# Side-chain swaps in a minibinder against a RelE/ParE family toxin

The starting design is a 71-residue minibinder whose three helices lie against a type II toxin-antitoxin system RelE/ParE family toxin from a Flavobacteriales bacterium.

Target: MAKAVRWTPQAIDSYIEVLAWLRKQWTAKEEQHFVEDVERTVRYIVKFPRGFRSAGHARLREAPIKPYNLLLYRIDPAAIVIIGLFDMRRHPKALRHLKRGWREK

Starting design: MAWRAAYLREARKNPDARRELNALQDEFQEILDELVESYTGDDEEEVEARMRAEDDAFWENFERIVERYLQ

Modelled complex:
């Protein structure tokens, strides 16, 4: 029923990068809230893998994490694979793709 | 053409836009928590479909807020 969760090396690196940026810009409490939001979002995904919108590929989906981040994940037969954590401001091609998805329909 | 991330970044510099987007996401998280907590195992497909509908509504509202502050 519930799938295992796996983080790619890229996803781990992207998560560490966001945390490092938050530590420089925000308080320790804000960093902890972000960590909690990531964990909460992964729990939603494990429970309901298709509950978040498509990221433009059949198996890729994206979940929003406050304040401006996207958690990208892939649904595999035996696992939920976390692909990365991306700031929508820093990934213009990915964001442009998402924006087109919002507006095409 | 799709707009650039620079425009979204400019809207997010506005304190009012930030407050609205944060409030929107807080409401979305509360809805998701309620859906997950109320799930009894009988209606997995129905709960997932409702979650998808709420996610679609979230993104529609997110885009509207961002676009309003880009004007």
């Amino acid at each position: 029923m519930a799938k295992a969760v796996r983080w790619t090396p890229q996803a781990i690196d992207s998560y560490i990068e966001v945390l490092a940026w938050l530590r420089k810009q925000w308080t320790a409490k804000e960093e902890q809230h972000f960590v909690e939001d990531v964990e909460r979002t992964v729990r939603y995904i494990v429970k309901f893998p298709r509950g978040f919108r498509s990221a433009g590929h059949a198996r890729l989906r994206e979940a929003p994490i406050k304040p401006y981040n996207l958690l990208l994940y892939r649904i595999d037969p035996a696992a939920i694979v976390i692909i990365g954590l991306f700031d929508m401001r820093r990934h213009p091609k990915a964001l442009r793709h998402l924006k087109r998805g919002w507006r095409e329909k | 053409m799709a707009w650039r991330a620079a425009y979204l970044r400019e809207a997010r510099k506005n304190p009012d836009a930030r407050r609205e987007l944060n409030a929107l996401q807080d409401e979305f998280q509360e809805i998701l928590d309620e859906l997950v907590e109320s799930y009894t195992g009988d209606d997995e497909e129905e709960v997932e479909a409702r979650m998808r509908a709420e996610d679609d509504a979230f993104w529609e509202n997110f885009e509207r807020i961002v676009e309003r502050y880009l004007q």

The binder's second and third helices cover the target's Tyr44, Phe48, Phe52 and Pro64, a largely nonpolar surface bordered by arginines and lysines. Its first helix rests against the target's Met88, Arg89 and Pro92. Every structure and outcome here is computed rather than measured, with effects judged by comparing predicted interfaces. Each round alters the working design, meaning the best one so far.

## Asparagine 22 to glutamine, glutamate 48 to methionine

Before these swaps go on an order sheet, do they hurt binding? No, they are predicted to be essentially neutral, and the working design stays as it is.

Binder position 22 leaves the target's Lys66 and only grazes its Pro67. Binder Met48 loses glutamate's hydrogen bond to the backbone of target Arg50, but lies along the target's Phe48, Pro49 and Arg50. A new salt bridge from binder Glu45 to that arginine may compensate.

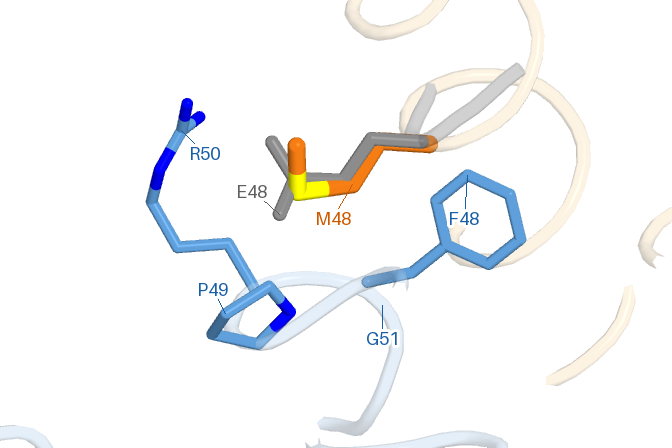
Glutamate 48 to methionine, with the old side chain gray, the new one orange, and target Phe48, Pro49, Arg50 and Gly51 blue. Here and below, any dashes link polar atoms that lie close in one sampled model; the description keeps to bonds found in a majority of the models.

## Methionine 51 to tyrosine, glutamate 63 to arginine

Does this pair help, hurt or make no difference? It hurts predicted binding badly and is dropped.

Binder Met51 sits against the target's Phe48, Gly51 and Phe52, while binder Glu63 has no lasting contact. The variant cannot be placed reliably. Burying a hydroxyl or adding positive charge near a basic target could each be costly.

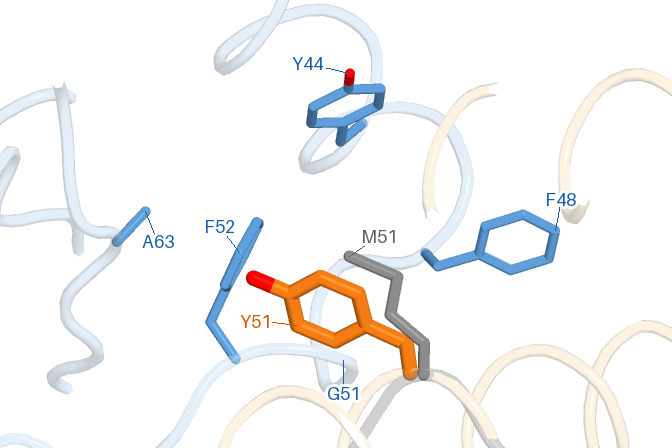
Methionine 51 to tyrosine, overlaid on the earlier pose beside target Tyr44, Phe48 and Phe52.

## Aspartate 33 to histidine, arginine 52 to aspartate

Should these swaps go into affinity maturation? No, they are expected to undermine binding severely.

In the working design, Asp33 hydrogen-bonds to target Tyr44, and binder Arg52 pairs backbone to backbone with target Gly51. Although removing a positive charge near target Arg61 looks attractive, no dependable pose emerges, leaving the cause unclear.

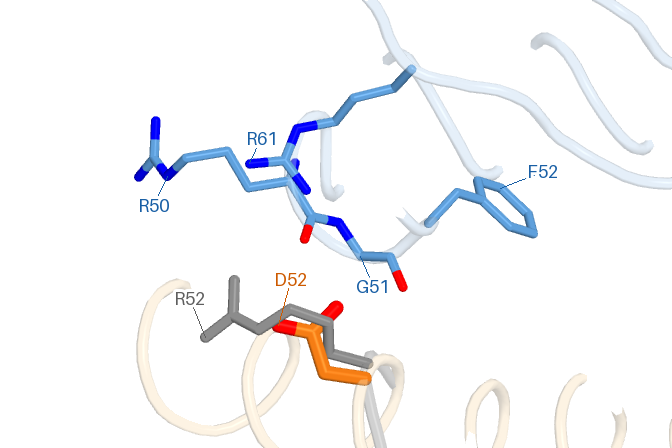
Arginine 52 to aspartate, overlaid on the earlier pose beside target Arg50, Gly51 and Arg61.

## Leucine 21 to isoleucine, aspartate 55 to asparagine

Would ordering this pair cost any binding? Yes, predicted binding suffers, so it is set aside.

Binder position 21 still touches target Tyr68, and position 55 keeps its contact with target Phe52 and its hydrogen bond to the backbone of target Arg53. Losing negative charge beside that arginine may matter. Elsewhere, target Arg40 trades a hydrogen bond from binder Gln29 for a salt bridge with binder Asp33.

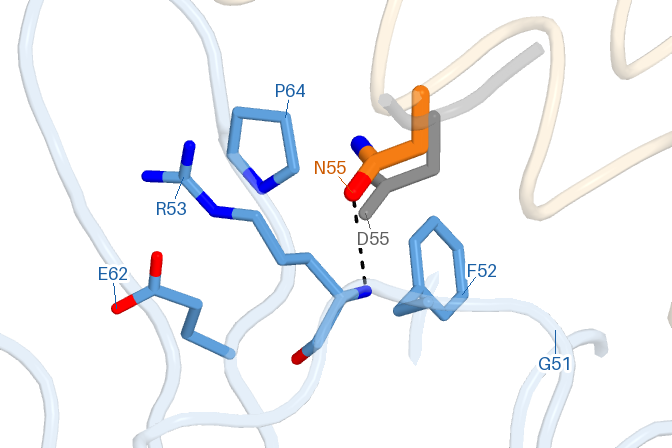
Aspartate 55 to asparagine, with target Phe52, Arg53 and Pro64.

## Aspartate 26 to lysine, aspartate 33 to leucine, glutamate 63 to serine

How does this trio rate: helpful, harmful or neutral? It is computed to be harmful and is not kept.

Binder Lys26 forfeits the salt bridge to target Lys66, and binder Leu33 merely brushes target Tyr44, which aspartate hydrogen-bonds. Binder position 63 stays off the interface, while Gln29 loses its bond to target Arg40. Removing three acids probably suits this basic surface poorly.

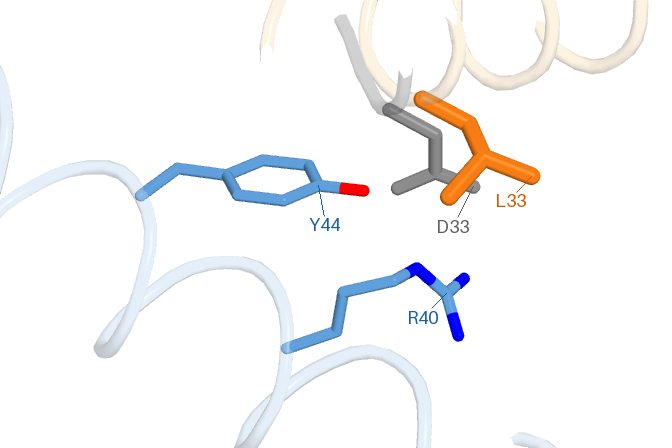
Aspartate 33 to leucine, with target Arg40 and Tyr44.

## Tryptophan 3 to phenylalanine, tryptophan 59 to asparagine

Do these swaps belong in affinity maturation? No, modelled binding falls sharply.

Binder Trp59 spans the target's Arg53, Pro64, Leu70 and Met88, whereas the small, polar asparagine reaches only the arginine. Binder position 3 lets go of target Leu95, and the pose shifts. Lost nonpolar packing is the likely cost.

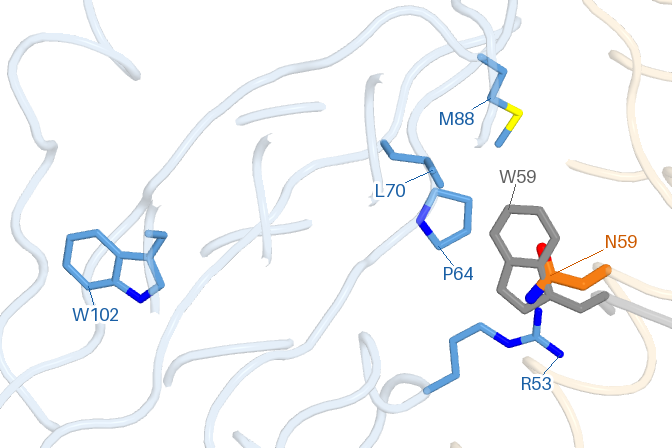
Tryptophan 59 to asparagine, with target Arg53, Pro64, Leu70 and Met88.

## Arginine 12 to glycine, phenylalanine 62 to leucine

Before this pair is ordered, does it weaken binding? No, the prediction hardly moves, and the working design stands.

Binder Gly12 gives up contact with target Arg89 but also removes a like charge beside it, effects that may cancel. Binder Leu62 loses only glancing contacts with the target's Tyr68 and Met88, while binder Leu8 picks up target Tyr68 and Arg89.

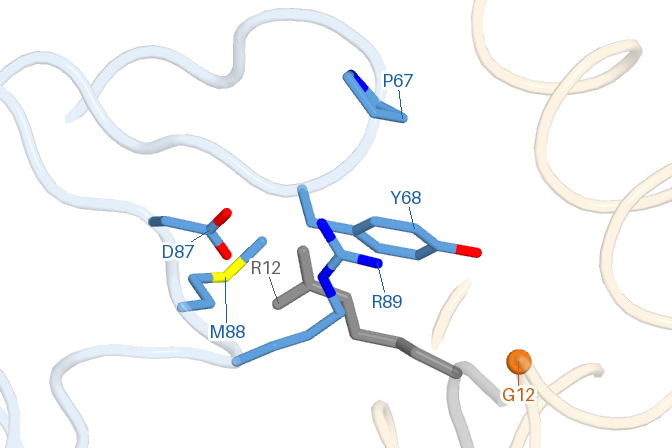
Arginine 12 to glycine, with target Tyr68, Met88 and Arg89.

## Methionine 51 to phenylalanine

Does methionine 51 to phenylalanine help, hurt or do nothing? It helps predicted binding and enters the working design.

From the third helix, the ring keeps methionine's contacts with target Phe48, Gly51 and Phe52 and adds target Tyr44, although binder Val36, Glu44 and Glu48 lose some packing. A flat, nonpolar ring seems to suit this aromatic cluster. The earlier tyrosine is similar in shape, which points to its hydroxyl or the accompanying Arg63 as that variant's problem.

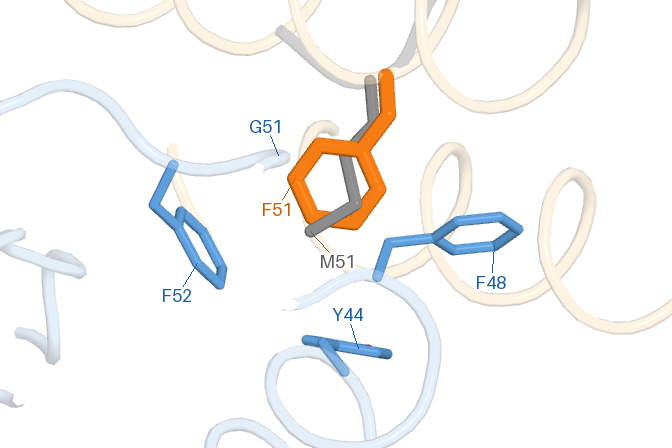
Methionine 51 to phenylalanine, with target Tyr44, Phe48, Gly51 and Phe52.

## Glutamate 48 to aspartate, phenylalanine 51 to histidine

Should affinity maturation take up this pair? No, it is predicted to weaken binding greatly.

Binder Asp48 preserves the salt bridge that glutamate now makes with target Arg50. Binder His51 keeps the other contacts of phenylalanine but misses target Tyr44. Its smaller, more polar ring probably fits the cluster poorly, though the shortened acid may contribute.

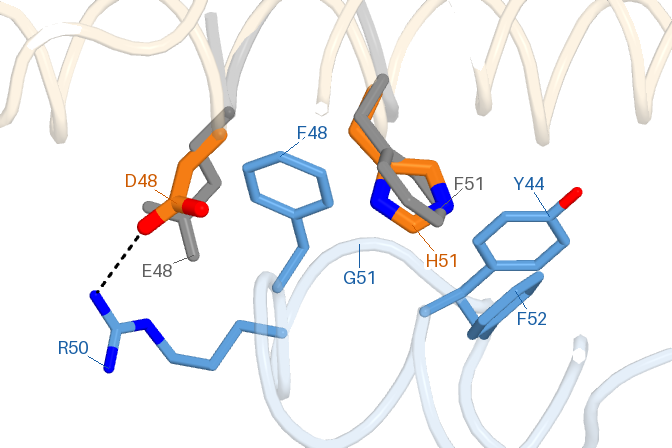
Phenylalanine 51 to histidine and glutamate 48 to aspartate, with target Tyr44, Phe48, Arg50 and Phe52.

## Aspartate 26 to serine, glutamate 48 to lysine

If these swaps go on the order sheet, does binding suffer? Yes, heavily in the prediction, so both are discarded.

The two binder acids form salt bridges with the target's Lys66 and Arg50, respectively, and the variant finds no trustworthy pose. Losing both pairings while putting lysine near arginine is a plausible cause.

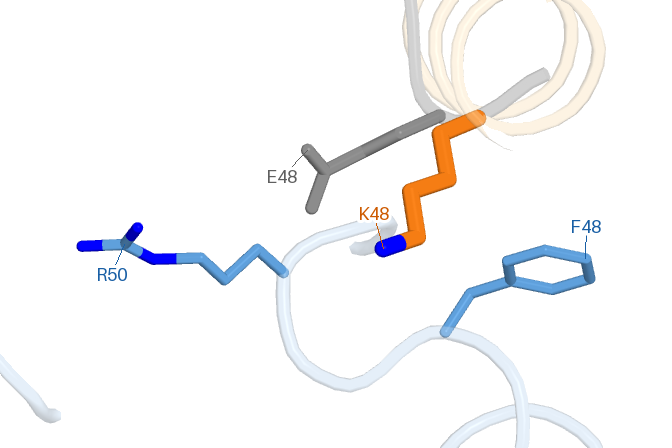
Glutamate 48 to lysine, with target Phe48 and Arg50.

## Tryptophan 59 to glutamate

Is tryptophan 59 to glutamate helpful, harmful or neutral? It is very harmful to modelled binding, and tryptophan stays.

Without the broad ring across target Arg53, Pro64, Leu70 and Met88, the binder's placement becomes uncertain. This lone swap suggests that the site needs nonpolar bulk, which an acid cannot replace even beside an arginine.

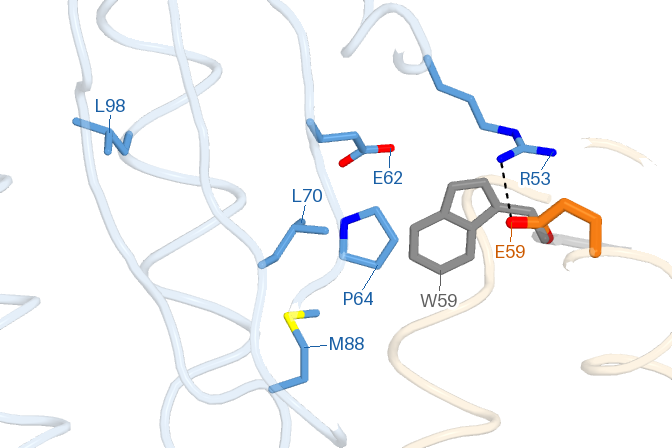
Tryptophan 59 to glutamate, with target Arg53, Pro64, Leu70 and Met88.

## Asparagine 22 to aspartate, valine 47 to lysine

Does this pair merit a place in affinity maturation? Yes, it is expected to boost binding, and both swaps are carried forward.

Binder Asp22 still lies against target Lys66, and binder Lys47 against target Phe48, while binder Gln29 loses a hydrogen bond to target Asp37. These contacts do not explain the gain, though attraction between the new acid and the target's lysine might.

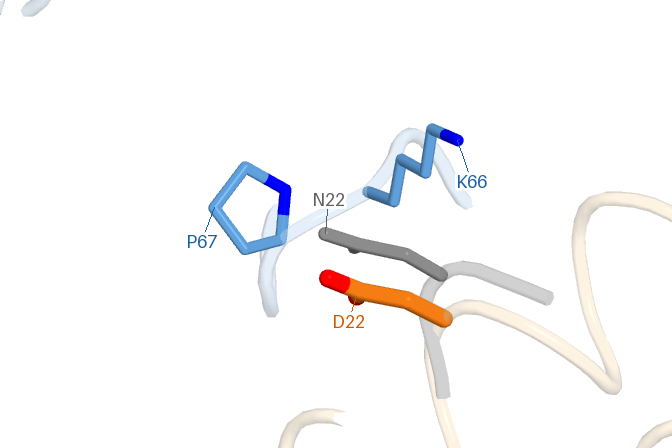
Asparagine 22 to aspartate, with target Lys66 and Pro67.

## Arginine 4 to threonine, arginine 12 to methionine, glutamine 29 to histidine

Before these three are ordered, do they hurt binding? No, computed binding is about level, and none is adopted.

Binder Thr4 sheds a salt bridge with target Glu62, but also the like-charge encounters with target Arg53 and Lys99. Binder Met12 adds target Tyr68, while binder His29 loses touch with target Arg40. Gains and losses may balance.

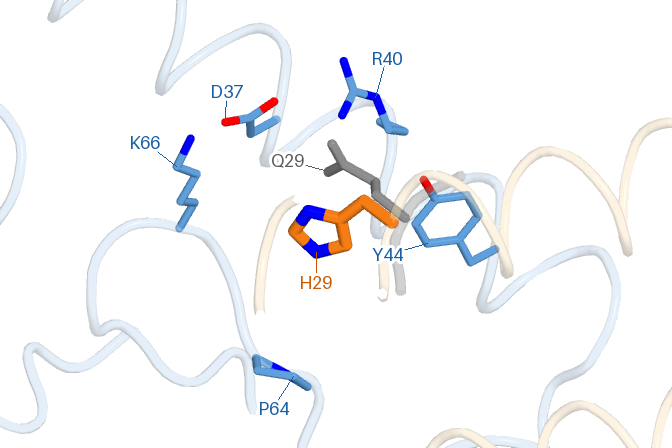
Glutamine 29 to histidine, with target Asp37, Arg40 and Tyr44.

## Arginine 12 to methionine, valine 36 to isoleucine, glutamate 44 to tyrosine

Do these swaps help, hurt or leave binding alone? They are predicted to help, and all three join the working design.

Binder Met12 again adds target Tyr68 while keeping target Arg89. Binder Ile36 retains the target's Lys47 and Phe48 and reaches its Tyr44. The binder's own new Tyr44 rests on target Phe48, which glutamate hardly reaches. Broader nonpolar coverage is a likely reason, but the pose also shifts, and no single swap can take the credit.

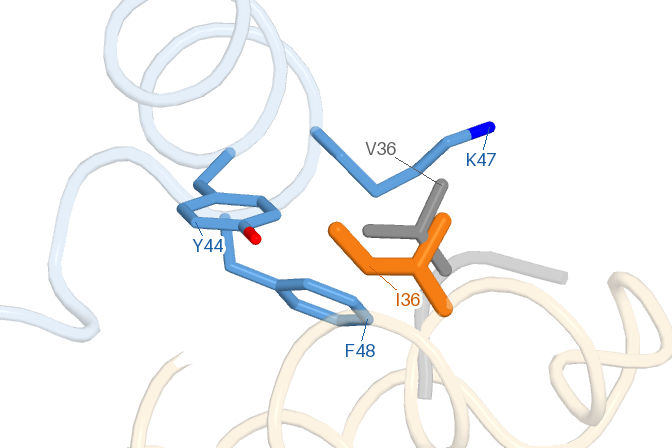
Valine 36 to isoleucine, with target Tyr44, Lys47 and Phe48.

## Aspartate 56 to alanine

Should aspartate 56 to alanine go into affinity maturation? It is optional, since predicted binding seems unaffected, and aspartate stays.

Neither side chain at this third-helix position holds a contact with the target, which probably explains the indifference.

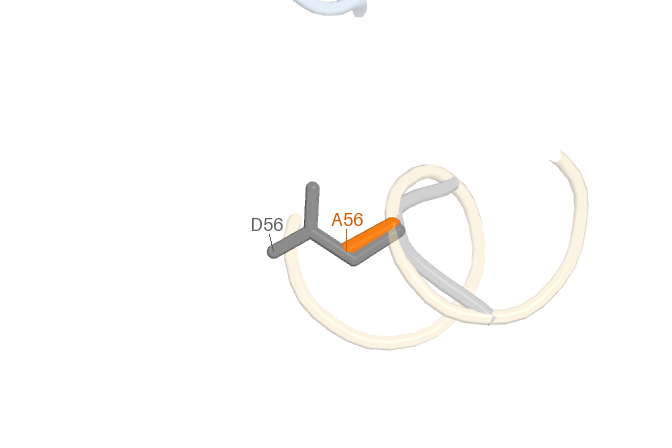
Aspartate 56 to alanine, with no target residue near enough to draw.

## Glutamine 25 to phenylalanine, glutamine 29 to histidine

Would adding this pair to an order harm binding? No, it is modelled as roughly neutral, and the working design is unchanged.

Binder Phe25 spreads over target Pro64, Ile65, Lys66 and Tyr68 but loses the hydrogen bond to the backbone of target Pro67. Binder His29 touches target Arg40 and Tyr44 without glutamine's hydrogen bond to the arginine. The extra packing may only repay the lost bonds.

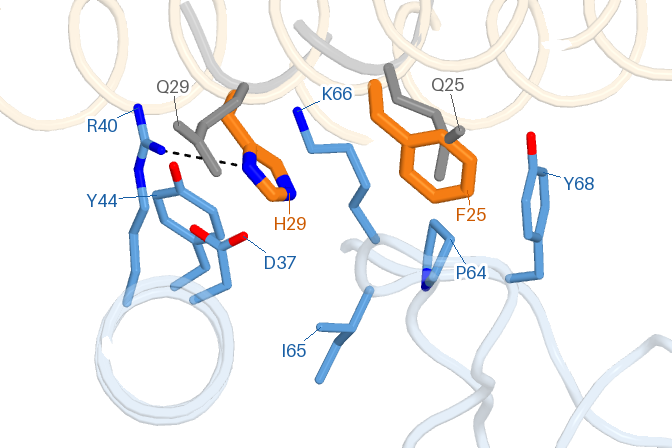
Glutamine 25 to phenylalanine and glutamine 29 to histidine, with target Arg40, Tyr44, Pro64, Lys66 and Tyr68.

## Leucine 32 to asparagine

How does leucine 32 to asparagine rate: helpful, harmful or neutral? It harms predicted binding, so leucine remains.

Binder Leu32, on the second helix, bridges target Tyr44 and Phe52, whereas asparagine touches only the tyrosine. Binder Asp33 and Leu35 also lose packing. A polar amide probably sheds water here for little return.

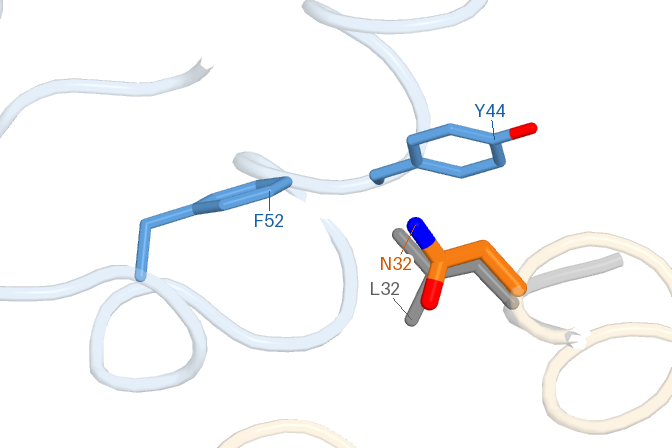
Leucine 32 to asparagine, with target Tyr44 and Phe52.

## What this target wants from a binder

The best design carries Met12, Asp22, Ile36, Tyr44, Lys47 and Phe51. It is predicted to bind far better than the start, with a confidently modelled interface.

Final design: MAWRAAYLREAMKNPDARRELDALQDEFQEILDELIESYTGDDYEEKEARFRAEDDAFWENFERIVERYLQ

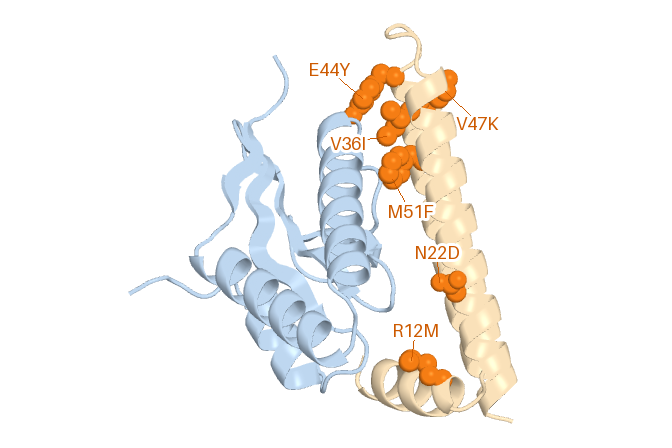
The final complex, with the target pale blue, the binder pale orange, and side chains that differ from the start as orange spheres.

The predictions favor nonpolar cover over the target's Tyr44, Phe48 and Phe52, supplied by binder Phe51 and Leu32, and a large aromatic at binder position 59 across target Pro64, Leu70 and Met88. Binder Met12, Ile36 and Tyr44 are favored as a group, and binder Asp22 and Lys47 as a pair.

Around that core, the predictions lean toward acids at binder positions 22 and 26 facing target Lys66, at 33 facing target Tyr44, and at 55 beside target Arg53, though this evidence comes from combined swaps. Binder positions 12, 25, 29 and 56 appear more tolerant. The changes to avoid are polar replacements at binder positions 32, 59 and probably 51, and combinations that put lysine opposite the target's Lys66 or Arg50.